Engineer: The target is pyridoxamine 5'-phosphate oxidase from Carnobacteriaceae: MNLIETYNGILNENNYLALATSVEGEANVRVVNYYENPAVPGILYIRTKNDKQKVVEFTANPVVAFATIIKSKYEYIRVQNAVIERCMEPLSEEIKLAFTKREPNFSEKNEGTVFFAIHFQSVSVTINPTSPALTVKF

The starting nanobody, numbered sequentially, is: QVQLVESGGGLVQAGGSLRLSCAASGIDVSDNTMAWYRQDPGKQRALVARIVRLDITRYDDSVKGRFTISRDNAKNTVHLQMNSLKPEDTAVYYCNAEDQEIYAEYWGQGTQVTVSS

Here is the predicted structure of the unmutated complex.
């Protein structure tokens, strides 16, 4: 089994993740669209409006966790201790490719829109409910 | 005033090693994203290695397994350990910092690495 291909396959089959934040011990979570560049595993991208509460939370504590939303099989990816950072603008080509992969007409010129990268060194991959989760390192 | 000062470049034979250092002032290396970039003549700077908070690292595929980025928070310094050097590694290497509070980017002046056959 090629673990990186399995990781990329699960990401490609989904569009959403539940993104957890914590500020001074208070947890919060929301569902967000994610974007990935398969050539750069270990990073996911999101975009949001600058005036959203989640942006305040990312700034206050950049340590986040997430799980992909299960759509059909029991396959999902879970990450603890990821780091979320605001992307510098103008976006690099590597980042733009993640967005154009899913949105061919993507334009980074958006009023009040900000971009974040979620960095992680490893993920937990669940393939079925009866086997231990697999660890994929990048 | 943020300053990034690179050192440790030079001439080395293929297969050798170099350790680049980036001494930072005016910015904490522990709280920010630090990176090394390379630049070939006439080309844009390209990422070599990056380290973000919680010491999550990322490497260009061409250097994985040979280069290691690290930071010494006590000395406010970032290092690039370059092993098994190849002539293709010849370039000017730049230290880069991204301040995650004010969203500013800073560059050092660069250090030349030359790998001879």
């Amino acid at each position: 089994m090629n673990l990186i291909e399995t990781y990329n396959g699960i990401l490609n089959e989904n569009n959403y993740l539940a993104l957890a934040t914590s500020v001074e011990g208070e947890a919060n979570v929301r569902v967000v669209n994610y974007y990935e560049n398969p050539a750069v595993p270990g990073i996911l991208y999101i975009r949001t409006k600058n005036d959203k509460q989640k942006v305040v939370e990312f700034t206050a504590n950049p340590v986040v966790a997430f799980a992909t939303i299960i759509k059909s099989k029991y396959e999902y990816i879970r990450v603890q201790n990821a780091v979320i950072e605001r992307c510098m603008e103008p976006l690099s080509e590597e980042i733009k490719l993640a967005f154009t992969k899913r949105e061919p007409n993507f334009s980074e010129k958006n009023e009040g829109t900000v971009f974040f990268a979620i960095h992680f060194q490893s993920v937990s991959v669940t393939i079925n409910p009866t086997s231990p989760a697999l660890t994929v390192k990048f | 005033q943020v300053q990034l000062v690179e050192s440790g470049g030079g001439l080395v034979q293929a297969g050798g090693s170099l350790r680049l250092s980036c001494a930072a002032s005016g910015i904490d290396v522990s709280d920010n994203t630090m990176a090394w970039y390379r630049q070939d003549p006439g080309k844009q700077r390209a990422l070599v290695a990056r380290i973000v908070r919680l010491d999550i690292t990322r490497y260009d595929d061409s250097v994985k397994g040979r280069f290691t980025i690290s930071r010494d928070n006590a000395k406010n310094t970032v290092h690039l350990q370059m092993n098994s050097l190849k002539p293709e590694d010849t370039a000017v290497y730049y230290c880069n910092a991204e301040d995650q509070e004010i969203y500013a980017e800073y560059w050092g002046q660069g250090t030349q690495v030359t790998v001879s056959s």

All structures and outcomes here are predictions, with no measured affinities behind them.

What does R53Y+E105P do to the binder?

Analyst: In CDR2, R53 rests against target P62, while E105 in CDR3 has no steady partner. The design is far inferior by the score to its parent, the starting sequence. No reliable binding pose emerges, perhaps because proline distorts CDR3, though tyrosine could also be responsible.

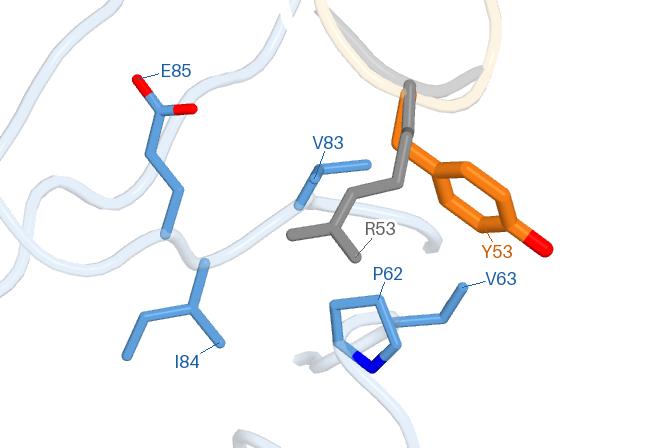
R53Y is shown near target P62 and V83, with the old side chain gray, the new one orange and target residues blue. Here and below, any dashes link polar atoms that lie close in one sampled model; the text follows the consensus of the predictions, so the two can differ.

Engineer: And R53L+Q100K?

Analyst: Besides R53, this changes CDR3's Q100, which touches target E85 and hydrogen-bonds to the target's R86 backbone. The pair is predicted to be neutral, so the parent stays. Leucine reaches target P62 and V83, while lysine loses the hydrogen bond; gain and loss may cancel.

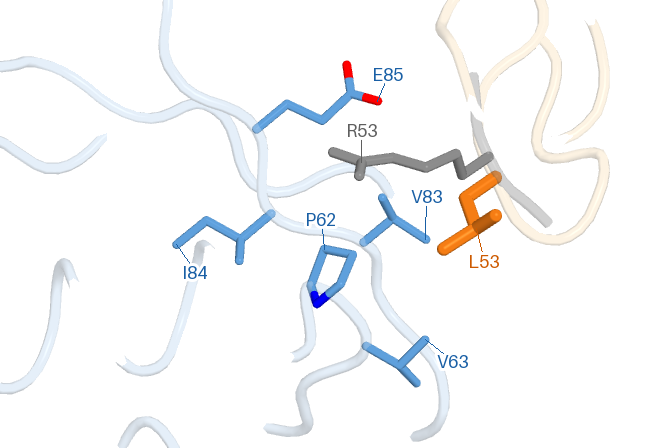
R53L is shown beside target P62, V63 and V83.

Engineer: What about D55P+I56L?

Analyst: In CDR2, D55 grazes target Q121, and I56 lies against target V83, H119 and F120. The substitutions are predicted to be strongly deleterious. The binder has no dependable placement, possibly because proline bends the loop or leucine fits that patch poorly.

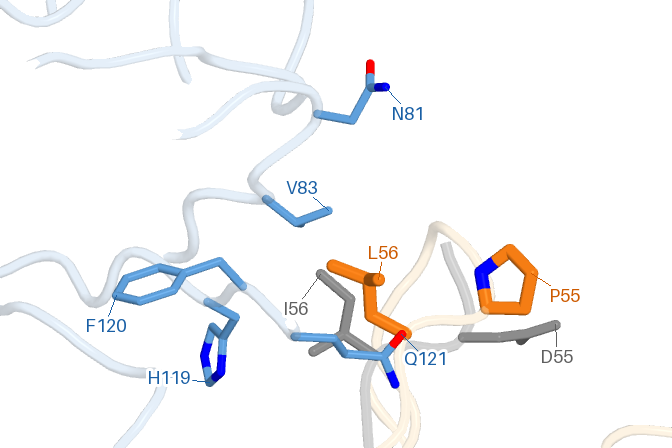
D55P+I56L appears with target V83, H119, F120 and Q121.

Engineer: How does T33F+R53M fare?

Analyst: T33 in CDR1 hydrogen-bonds to target E85, and R53 meets target P62. This design is far inferior by the score, with no convincing pose. Phenylalanine is bulky and cannot donate that bond, a plausible cause, though methionine may contribute.

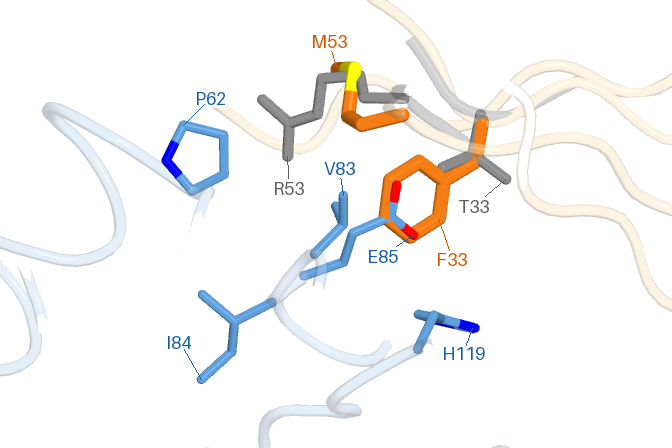
T33F+R53M is laid onto the parent's pose near target P62, V83 and E85.

Engineer: And Q100G+E105I?

Analyst: Q100 holds the target's R86 backbone, whereas E105 lacks a lasting contact. The prediction is strongly deleterious, and the complex is uncertain. Glycine removes the bonding side chain and may also loosen CDR3.

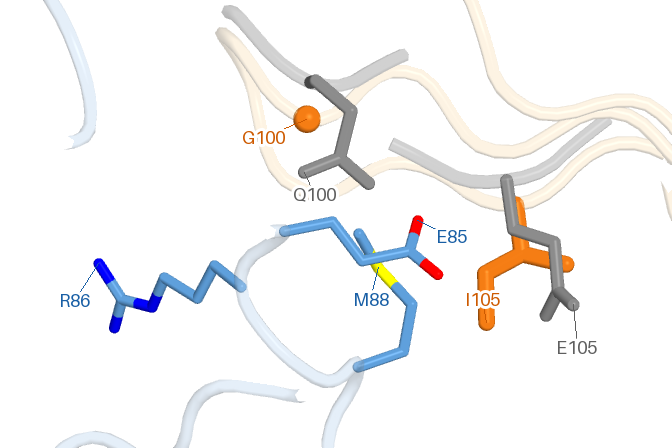
Q100G+E105I is shown with target E85, R86 and M88.

Engineer: What happens with V52L+Y103W?

Analyst: V52 in CDR2 nestles among target V83, E85 and H119; Y103 in CDR3 leans on target R86. The design is inferior by the score. Both larger residues keep those partners, and tryptophan adds target V55. Elsewhere, binder R50 gains a salt bridge to target E85, but contacts with target F120 and V40 disappear, suggesting that the bulk shifts the fit.

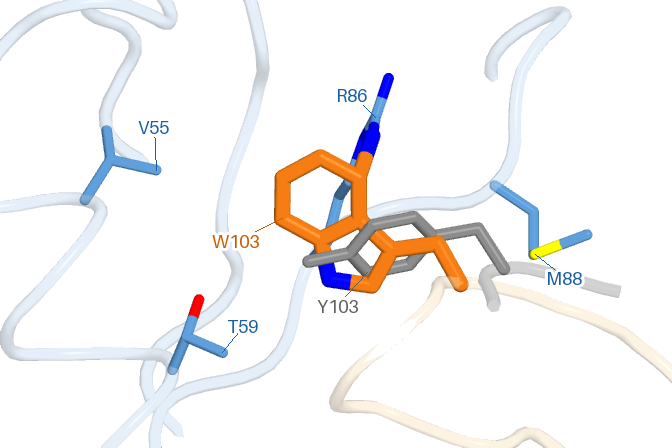
Y103W appears near target V55, R86 and M88.

Engineer: And R58Y+Q100N?

Analyst: R58 in CDR2 touches target V40 and forms a salt bridge with target E94; Q100 bonds to target R86. By the score, this is far inferior. No trustworthy pose remains. Asparagine may be too short for the backbone bond, or tyrosine may fit badly.

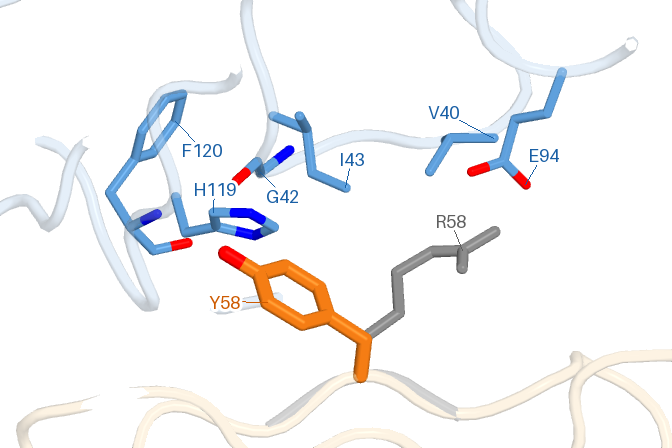
R58Y is laid onto the parent's pose near target V40, I43 and E94.

Engineer: What about R50P+Y103W?

Analyst: R50 in CDR2 only brushes target H119, and Y103 contacts target R86. The pair is predicted to be strongly deleterious, leaving the binder's position unresolved. Proline might disrupt the strand leading into the CDR2 loop.

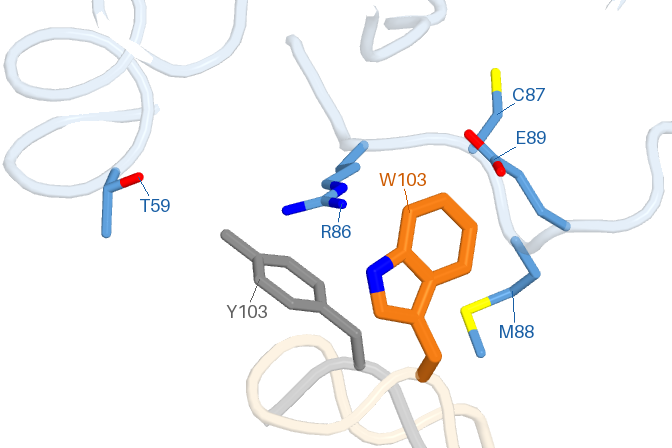
Y103W is overlaid on the parent's pose beside target R86, C87 and M88.

Engineer: How about I56Q+Y103F?

Analyst: I56 covers target V83, H119 and F120, with Y103 over at target R86. This design is far inferior by the score and lacks a credible pose. A polar amide probably suits that largely hydrophobic patch poorly.

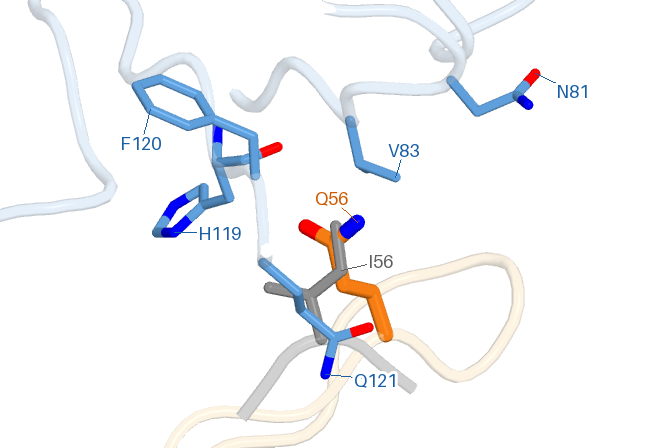
I56Q is shown against target V83, H119 and F120.

Engineer: What does E98Q+E101K do?

Analyst: In CDR3, E98 touches target M88, and E101 has no stable contact. The pair is predicted to be beneficial and becomes the parent. Q98 keeps target M88, while K101 just grazes target T59. Hydrogen bonds appear from binder Y103 to the target's C87 backbone and from the binder's D55 backbone to target Q121. Shedding negative charge may help near acidic target E85 and E89, but neither substitution can be credited alone.

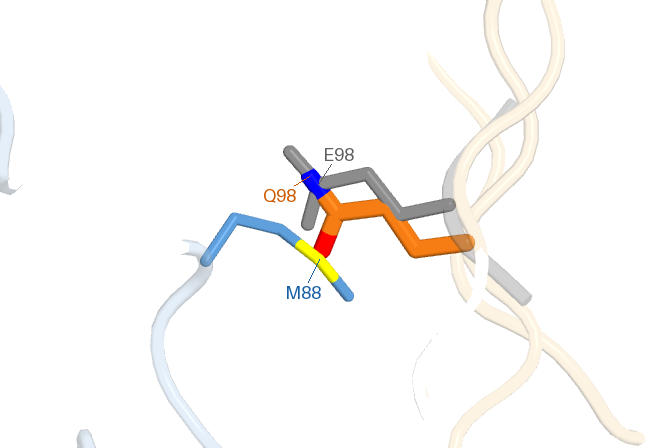
E98Q is shown next to target M88.

Engineer: And V52A+Q100K on that parent?

Analyst: V52 sits against target V83, E85 and H119, and Q100 bonds to target R86. The result is far inferior by the score, without a reliable pose. Q100K was tolerated alongside R53L, so suspicion falls more on alanine leaving a gap.

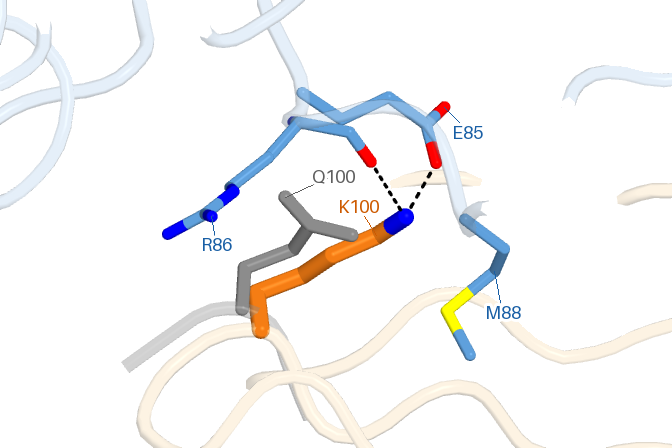
Q100K appears with target E85, R86 and M88.

Engineer: What about R58V+E105V?

Analyst: In this parent, R58 contacts target V40 and I43 and pairs with target E94, while E105 touches target M88. The substitutions are predicted to be strongly deleterious. No clear pose forms; the salt bridge may be lost without compensation, or valine may not suit position 105.

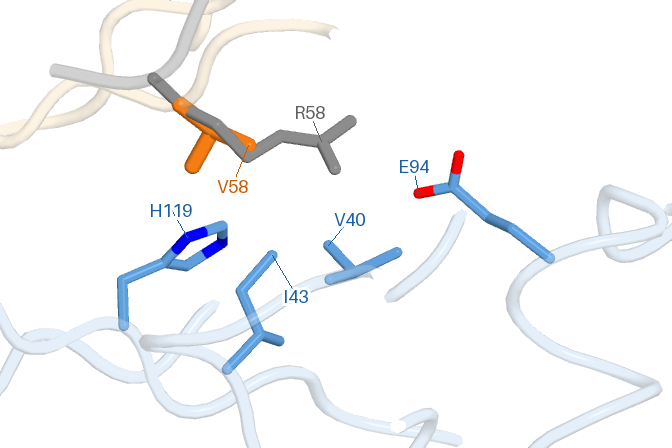
R58V is shown near target V40, I43 and E94.

Engineer: How does R53L+Y103F fare?

Analyst: R53 now touches target P62 and V83. Y103 lies on target R86 and M88 and hydrogen-bonds to the backbone of target C87 and E89. The design is superior by the score and becomes the parent. Leucine keeps arginine's partners, and phenylalanine covers target R86, C87 and M88. The hydroxyl seems dispensable, and nonpolar packing may suit either site.

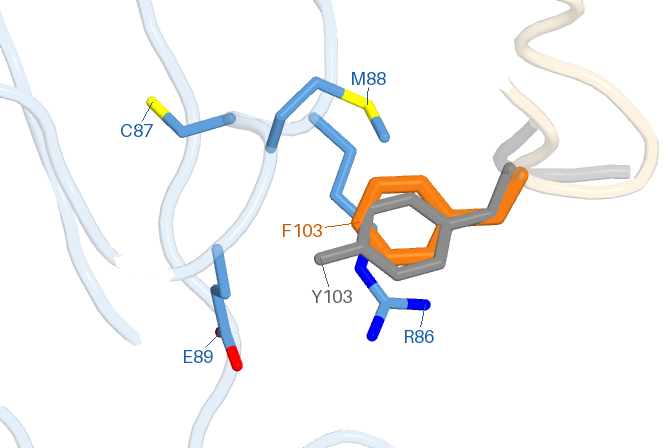
Y103F appears alongside target R86, C87, M88 and E89.

Engineer: And L53M+I56V?

Analyst: L53 meets target P62 and V83; I56 spans target V83, H119, F120 and Q121. The prediction is strongly deleterious. Methionine retains leucine's contacts, but valine keeps only target Q121, so the shorter side chain at 56 is the likelier cause.

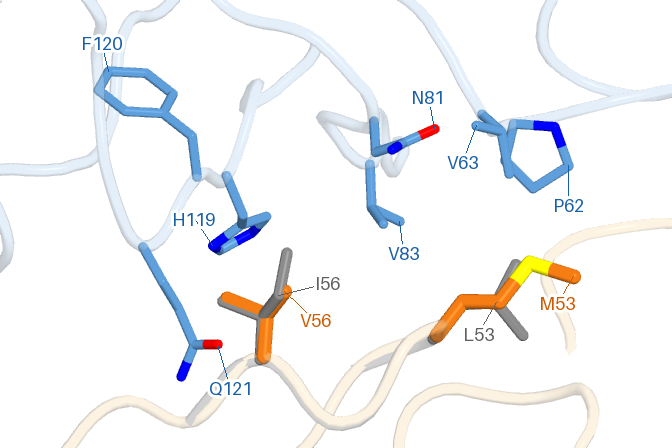
L53M+I56V is shown with target P62, V83, H119 and Q121.

Engineer: What happens with T33S+F103G?

Analyst: T33 touches and hydrogen-bonds to target E85, and F103 covers target R86 through M88. This is inferior by the score. Serine preserves the bond, whereas glycine scarcely reaches target M88, which points to the missing ring.

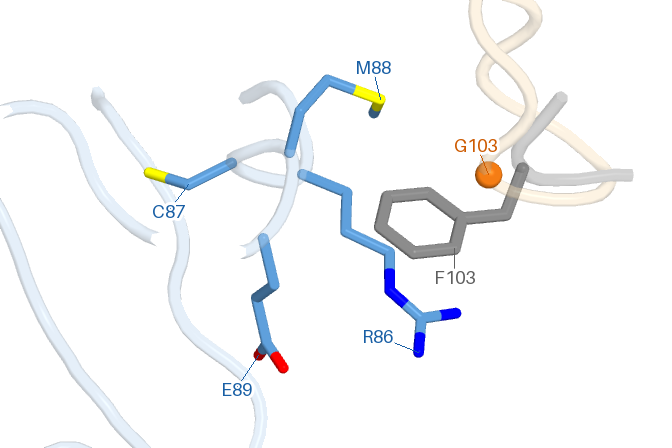
F103G is shown beside target R86, C87 and M88.

Engineer: How about L53M+E105D?

Analyst: L53 rests on target P62 and V83, and E105 on target M88. The pair is predicted to be deleterious. Both replacements keep the same partners, so the contacts don't explain the decline.

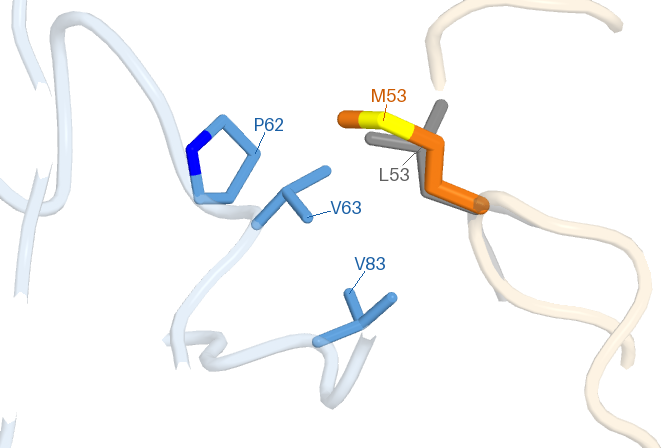
L53M appears near target P62, V63 and V83.

Engineer: And L54I+D55E?

Analyst: In CDR2, L54 contacts target V63, N81 and V83, while D55 skims target Q121. By the score, the design is inferior. Glutamate still only skims, isoleucine loses target V63, and binder I56 loses target Q121. Branching closer to the backbone may fit position 54 less well.

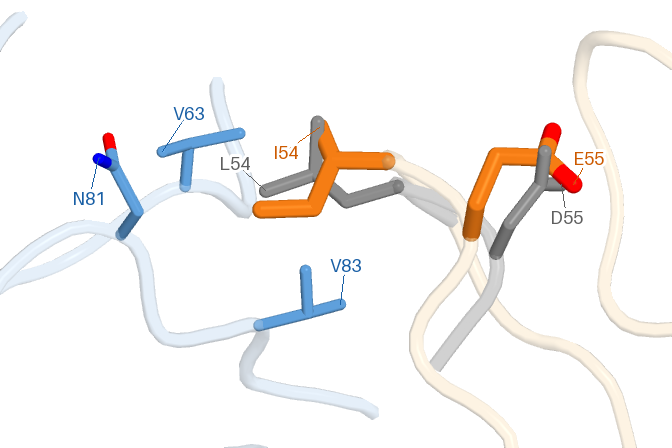
L54I+D55E is shown with target V63, N81 and V83.

Engineer: What does T33S+R58A do?

Analyst: T33 bonds to target E85; R58 touches target V40 and salt-bridges to target E94. The design is far superior by the score and becomes the parent. Serine keeps its bond, and alanine sits on target I43. Target E94 now hydrogen-bonds with binder Y37 and touches binder L47, both in the framework. The binder's T57 backbone bonds to target Q121, although CDR2 contacts with target P62 and N81 lapse. Alanine may let the framework approach in a way that tyrosine and valine do not, but no design isolates position 58.

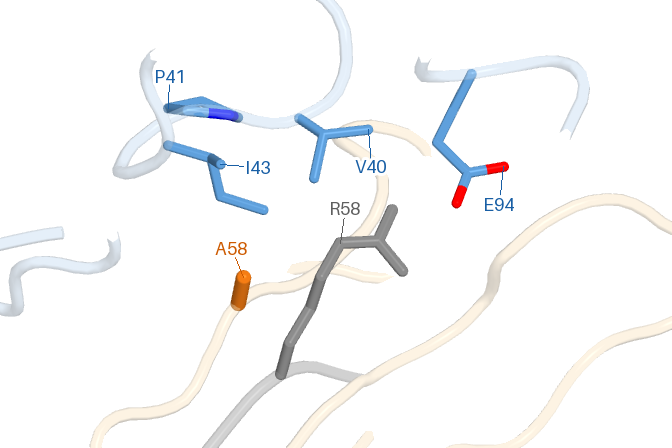
R58A appears among target V40, P41, I43 and E94.

Engineer: Which design is best overall?

Analyst: The one carrying T33S+R53L+R58A+E98Q+E101K+Y103F, far superior to the start by the score and with a confidently modelled interface: QVQLVESGGGLVQAGGSLRLSCAASGIDVSDNSMAWYRQDPGKQRALVARIVLLDITAYDDSVKGRFTISRDNAKNTVHLQMNSLKPEDTAVYYCNAQDQKIFAEYWGQGTQVTVSS

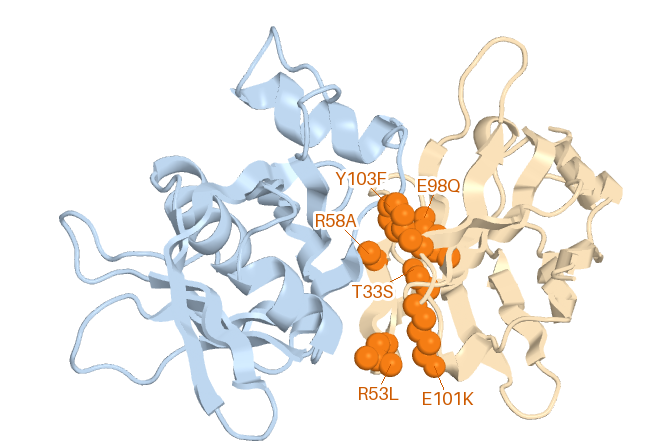
The whole complex shows the target in pale blue and the binder in pale orange, with side chains changed from the start as orange spheres.

Engineer: What does this target want from a binder?

Analyst: The predictions favor aliphatic CDR2 residues, V52, L53, L54 and I56, around target V83, with I56 extending to target H119 and F120. They favor a small hydroxyl side chain at binder position 33 for target E85, glutamine at 100 for the target's R86 backbone, and phenylalanine at 103 across target R86 through M88. A less acidic CDR3 is also preferred, as is alanine at 58 with framework Y37 and L47 meeting target E94.

They disfavor proline at binder positions 50, 55 and 105, resizing V52, replacing I56, a bulky ring at 33, and glycine at 100 or 103. Since every design changes a pair of residues, each single-position preference remains an inference.